# Side-chain replacements in a minibinder against NapD

The target is the chaperone NapD from Rhodospirillales. Its binding site lies mostly on β-strands, where nonpolar side chains mix with serines and glutamates, and extends to a helical stretch near the C-terminus.

Target sequence: MPRAPEVHISSLVIQHSPDRTEAVREAANAVAGLEWCASENGKAVVTLVTASAAEVVDRIAQLNAVPGVHTTTMVYHHYEPADAIDAA

Starting binder sequence: SLAERLLRRRGVRDEEVRRLFEAIERALSPEEQRRIVEVLARQGRSERALLYILRAIRAGVQVMLASRNQ

In silico complex, binder last:
């Protein structure tokens, strides 16, 4: 049986050099499925909407490669079949 | 708030939505609140998905604020 598509909803906190905030935000906004929500003093909250947990891991790796990023921590993760979450 | 009104326009109408927005509004500047509204508006998703996105945002904000001055 083919697996039903999933929707993964995550948030991450990015810790980065404060003087790199604009550059980190621009790089983060280029990451697929990512939304920049809030930032303060070298910390930023972003959300990810992806099709799998593997994509979350990949997006974290992309963020960690951005100059000035020190850590990227997943602080929330929910997922379920797309049919269930989109049926609301 | 503007965020709360936007979510009501998209059909999200419960006490959980209000509590989530209250926590976020206390923690964030008006500009950041407006950005969250823009994020939610762009998603084009069901009420259920928007609730989980908002929960994810609140969790991130709580962690960000808890690490202030550390």

The 70-residue binder lays helix 3 along target residues E35 to S39, while helix 4 crosses the strands from target E80 to E40. The loop between these helices meets target I85 and D86.

All structures and outcomes here are computed predictions for the interface, not measurements. Each mutant is compared with its parent, the best design up to that point.

## 1. Position 48

The binder takes R to V at position 48, and its predicted affinity roughly matches the parent's. In helix 4, the arginine forms a salt bridge with target E80 and rests against I85. Valine gives up both and touches target A88 instead, so the salt bridge appears dispensable here. The parent stays.

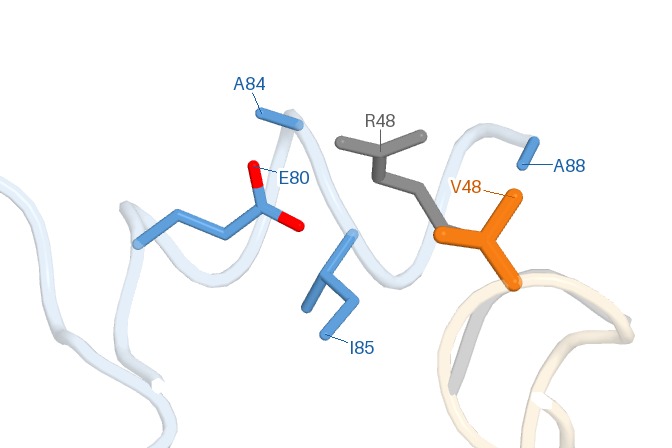
R to V at position 48, with the old side chain gray, the new one orange, and target E80, A84, I85 and A88 blue. Each close-up shows one of several predicted models, with close polar atoms joined by dashes; the text follows the consensus of the predictions, so the two can differ.

## 2. Position 47

With E to D at position 47, the binder's computed affinity holds steady. This helix 4 glutamate only grazes target A88. The shorter aspartate keeps the negative charge but makes no lasting target contact. The replacement is not kept.

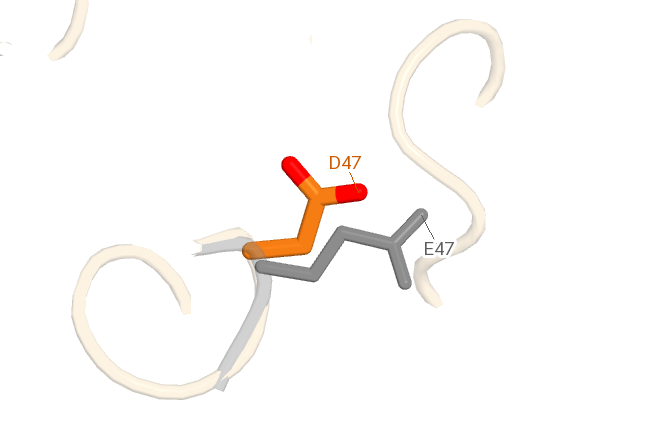
E to D at position 47, with no target residue near enough to draw.

## 3. Position 32

E to N at position 32 is predicted to leave the binder holding the target more tightly. Both residues, in helix 3, sit against target A38 and hydrogen-bond to the S39 backbone, and binder L28 and M64 lose touch with A38, so the contacts do not explain the gain. Removing a negative charge near target E40 may ease repulsion. This mutant becomes the parent.

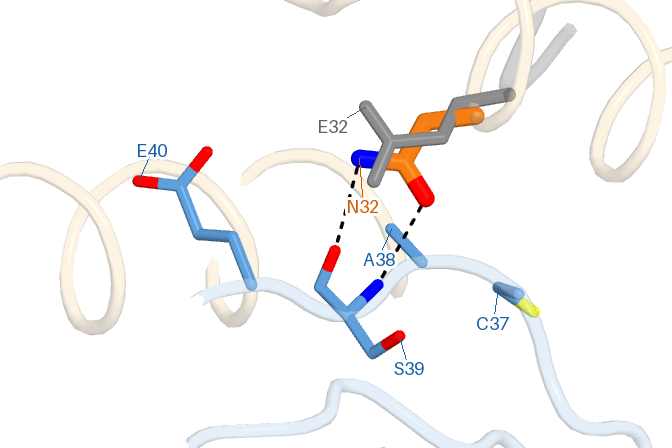
E to N at position 32, beside target C37, A38, S39 and E40.

## 4. Position 64

Against the parent, the mutant with M to D at position 64 ranks far lower for predicted binding. The helix 4 methionine nestles among target S39, E40, K43 and V45, whereas aspartate makes only a salt bridge with K43. Binder V63, S67 and R68 also part from target V13, K43 and E40, respectively. A short, charged side chain probably cannot supply the packing that seats this end of the helix. M64 stays.

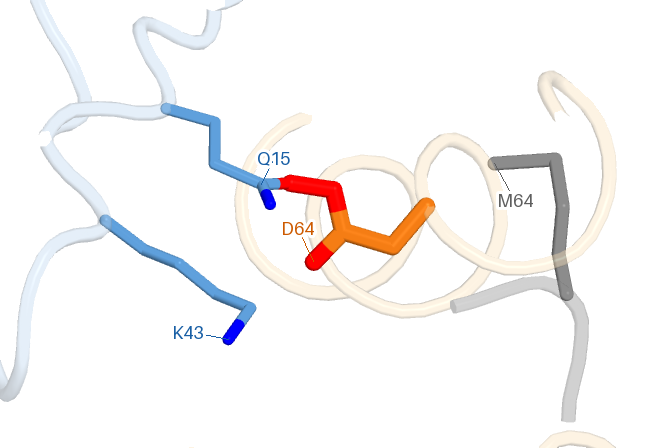
M to D at position 64, with the old binder laid onto the new pose, near target Q15 and K43.

## 5. Position 68

Calculations indicate that R to H at position 68 is about neutral toward complex formation. At the end of helix 4, arginine's salt bridge with target E40 gives way to a hydrogen bond and packing from histidine. The new interactions with that glutamate plausibly offset the old. The parent is unchanged.

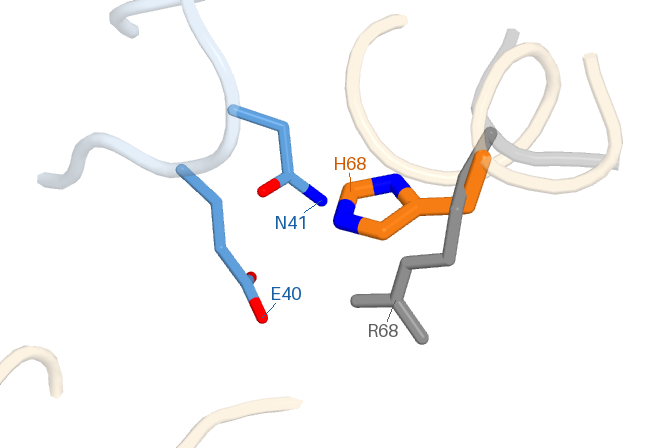
R to H at position 68, beside target E40 and N41.

## 6. Position 43

The binder takes Q to H at position 43, and its modelled affinity is level with the parent's. The helix 3 glutamine only brushes target E35, while histidine lies against it and forms a hydrogen bond. Such a bond may add little because it displaces similar bonds to water. Q43 stays.

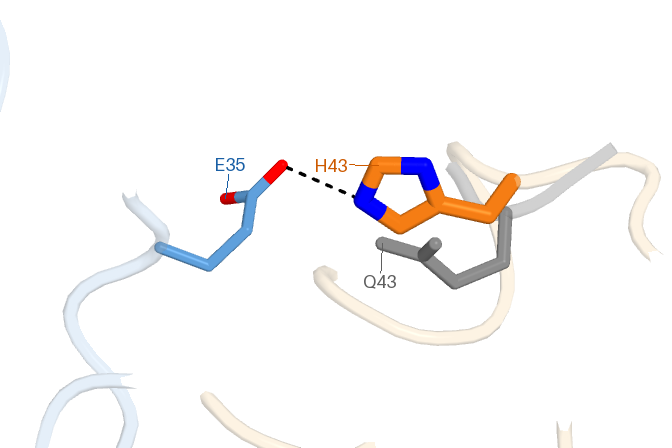
Q to H at position 43, beside target E35.

## 7. Positions 36 and 57

With I to R at position 36 and I to M at position 57, predicted affinity falls sharply. In helix 3, R36 keeps isoleucine's contact with target C37 and adds a hydrogen bond to the W36 backbone. In helix 4, M57 keeps target C37 but loses T47. Binder R35 and V39 also lose their packing against target W36 and C37, respectively.

A long, charged side chain may disrupt the nonpolar cluster around C37, though neither replacement is tested alone. Both are dropped.

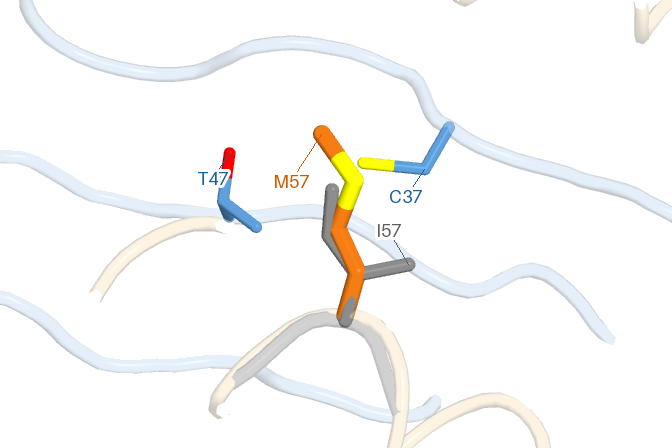
I to M at position 57, beside target C37 and T47.

## 8. Position 56

A to G at position 56 is expected to leave binding about as tight as before. The backbone hydrogen bond from this helix 4 position to target S11 needs no side chain and survives, but the methyl group's contact with Y76 disappears. New contacts, including a bond from the backbone of binder I57 to S11, may compensate. A56 stays.

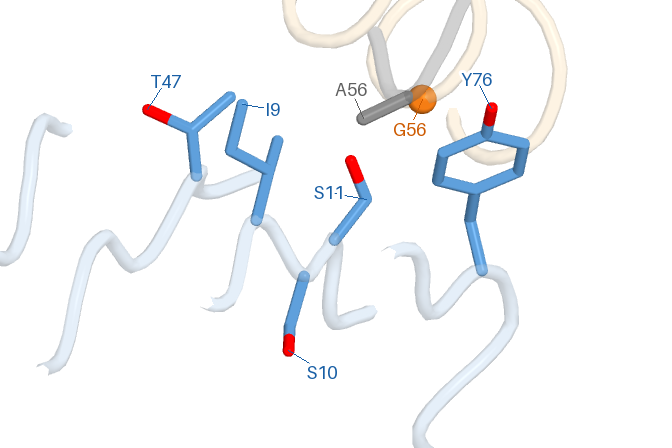
A to G at position 56, among target I9, S10, S11, T47 and Y76.

## 9. Position 22

Compared with the parent, the mutant with E to L at position 22 ranks higher for predicted binding. Neither residue, in helix 2, makes a stable target contact, although binder M64 regains target A38. The effect is presumably indirect, perhaps through the binder's own packing or less negative charge facing an acidic target. L22 joins N32 in the parent.

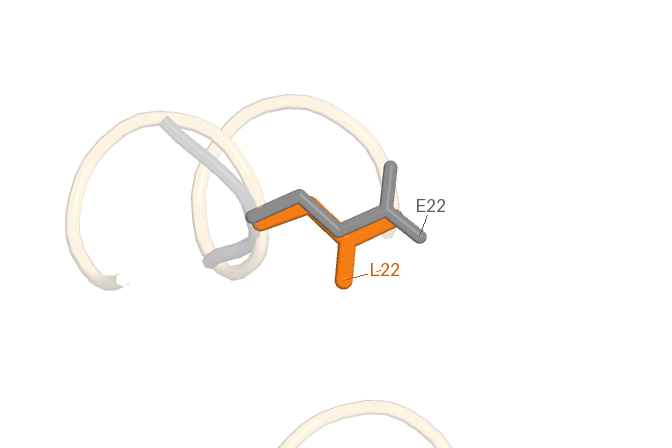
E to L at position 22, with no target residue close enough to show.

## 10. Positions 56 and 65

Calculations indicate that A to T at position 56, together with L to R at position 65, disfavors complex formation. Both lie in helix 4. Threonine keeps alanine's contacts, adds packing against target I9, S10 and S11, and hydrogen-bonds further to S11. Position 65 only skims target E40 before and after.

However, binder Y52 loses target I9, and binder R68 loses its salt bridge with E40. The branched threonine may crowd a close fit, but its effect cannot be separated from that of R65. Neither is kept.

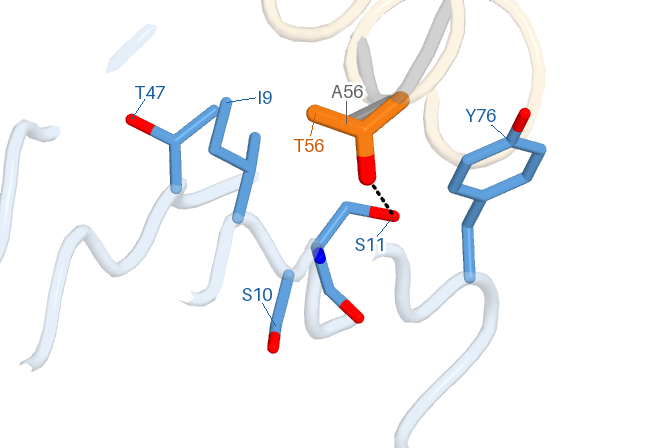
A to T at position 56, among target I9, S10, S11, T47 and Y76.

## 11. Position 58

The binder takes R to I at position 58, and its computed affinity is close to the parent's. Neither side chain engages the target steadily. Nearby in helix 4, V61 picks up target V45 while I57 loses target T47, apparently an even trade. The parent stays.

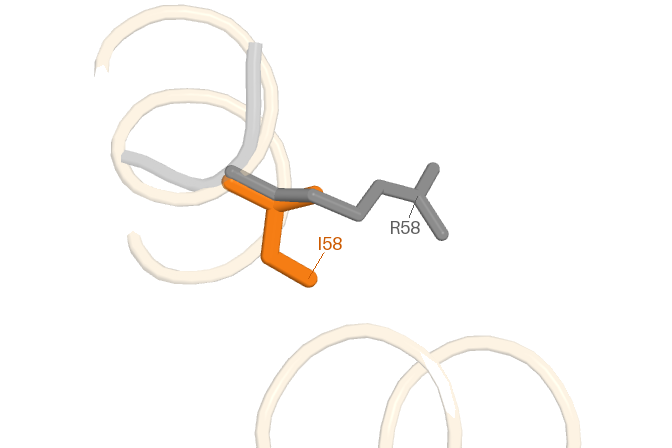
R to I at position 58, with no target residue in drawing range.

## 12. Position 47

With E to K at position 47, predicted affinity falls. Neither residue has a lasting target contact, and the only contact lost is the distant one between binder M64 and target A38. Since aspartate is tolerated here, the charge reversal may be responsible, perhaps by placing lysine near the binder's own R45 and R48. E47 stays.

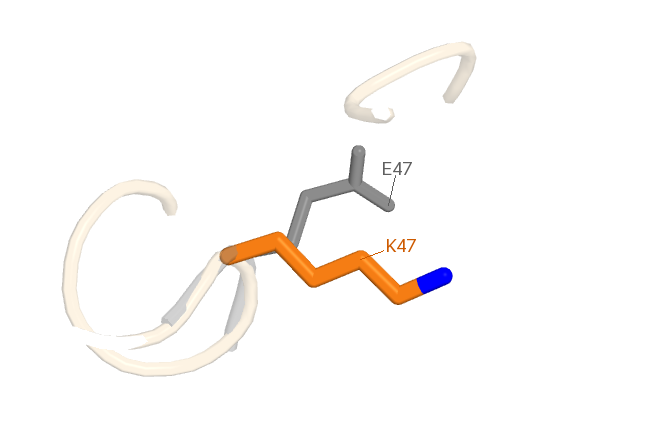
E to K at position 47, with no target residue near enough to draw.

## 13. Position 48

R to S at position 48 is predicted to loosen binding. Serine hardly reaches target E80 and I85, giving up arginine's salt bridge and packing. Valine also loses the bridge, yet is tolerated in an earlier parent, where it finds target A88. The cost therefore seems to come from losing contacts with nothing in exchange. R48 stays.

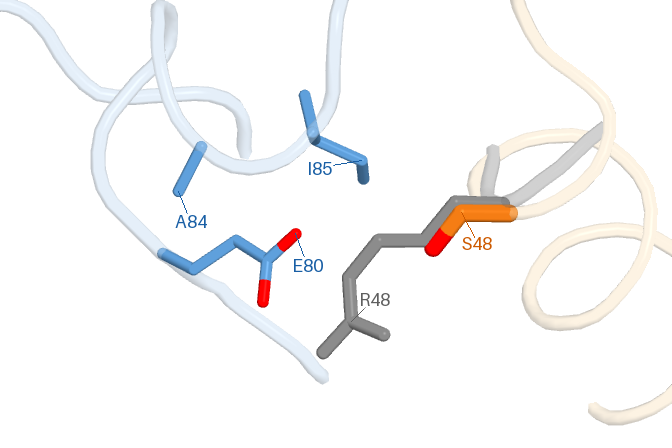
R to S at position 48, beside target E80, A84 and I85.

## 14. Positions 57 and 68

Against the parent, the mutant with I to N at position 57 and R to V at position 68 ranks about equally for modelled binding. N57 still meets target C37 but no longer T47, and V68 rests against target E40 without a salt bridge. Binder V39 also loses C37. These interactions look nonessential, although opposing effects of the replacements could cancel. Neither is carried forward.

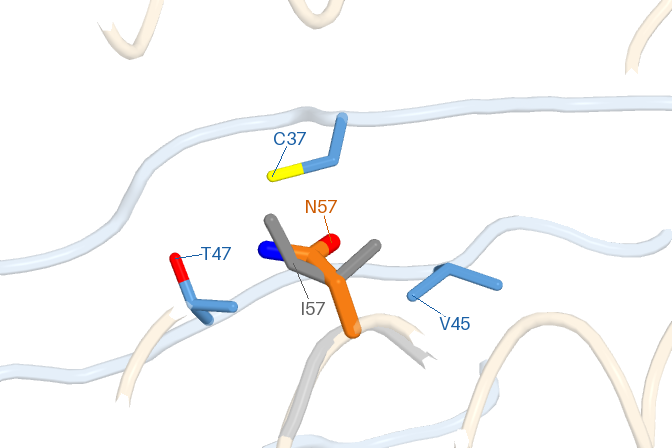
I to N at position 57, beside target C37, V45 and T47.

## 15. Positions 40 and 58

Calculations indicate that L to A at position 40, combined with R to I at position 58, favors complex formation. Neither position holds a steady target contact before or after. Elsewhere, binder Q43 and V61 settle against target E35 and V45, respectively, while binder Y52 leaves I9 and I57 leaves C37 and T47.

I58 alone is neutral in the same parent, which points to A40, either by itself or together with I58. A smaller side chain in helix 3 may let the helices sit differently on the strands. Both replacements enter the parent.

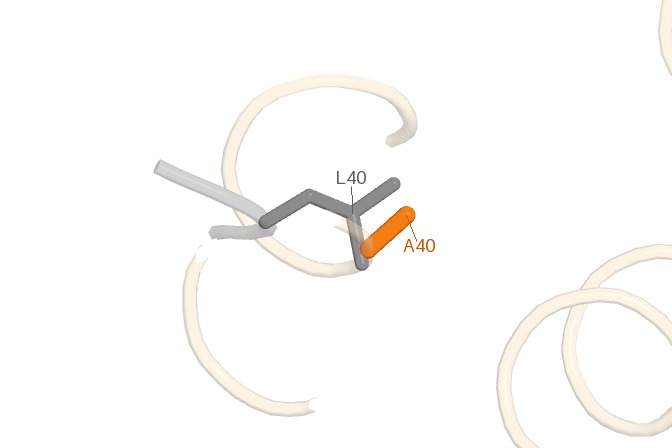
L to A at position 40, with no target residue close enough to show.

## 16. Positions 35 and 49

The binder takes R to I at position 35 and A to K at position 49, and its predicted affinity is about unchanged. In helix 3, I35 removes a positive charge close to target R25 and keeps C37, but loses W36. In helix 4, K49 retains target I85 and also reaches V49, while binder Q43 gains a hydrogen bond to target E35. Gains and losses may balance, and the parent stays.

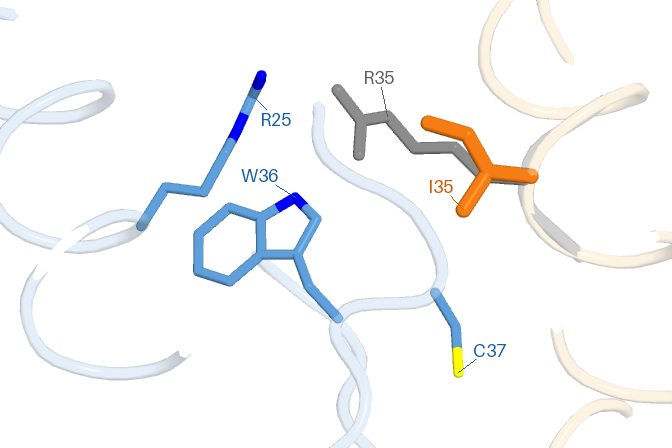
R to I at position 35, beside target R25, W36 and C37.

## The best design and what NapD wants

The best design carries E to L at position 22, E to N at position 32, L to A at position 40 and R to I at position 58. It ranks far above the start for predicted binding, and its interface is modelled with confidence.

Final sequence: SLAERLLRRRGVRDEEVRRLFLAIERALSPENQRRIVEVAARQGRSERALLYILRAIIAGVQVMLASRNQ

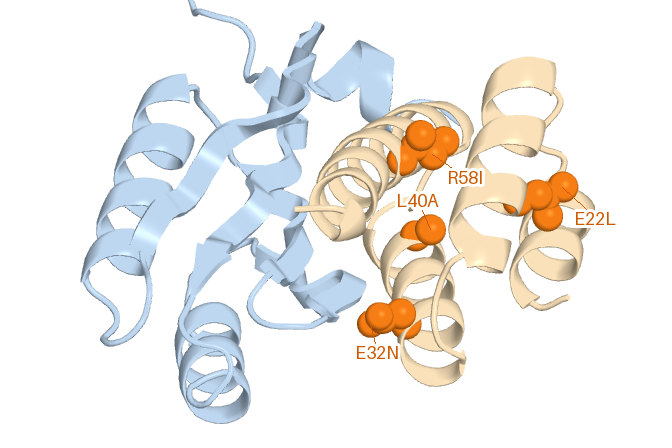
The whole final complex, with the target pale blue, the binder pale orange and side chains that differ from the start as orange spheres.

On binder helix 4, the predictions favor a long nonpolar side chain at position 64, fitted against target residues A38 to E40, K43 and V45. A small residue suits position 56, where the backbone bonds to target S11. Position 48 appears to need enough bulk to touch the target, whereas position 68 is permissive. Binder Y52, I53, R55, A59 and V63 cover the strands, and R45 and S46 meet target D86, but none of these is varied.

On helix 3, the predictions favor neutral, polar asparagine at position 32, and the best design keeps nonpolar I36 and V39 over target C37, with R42 paired to target E35. Away from direct contact, they favor binder L22, A40 alongside I58, and an acid over lysine at position 47.

They argue most strongly against aspartate at position 64 and the pairing of R36 with M57, and also against S48 and the pairing of T56 with R65. In these models, an added hydrogen bond or salt bridge does not make up for disturbed packing around it.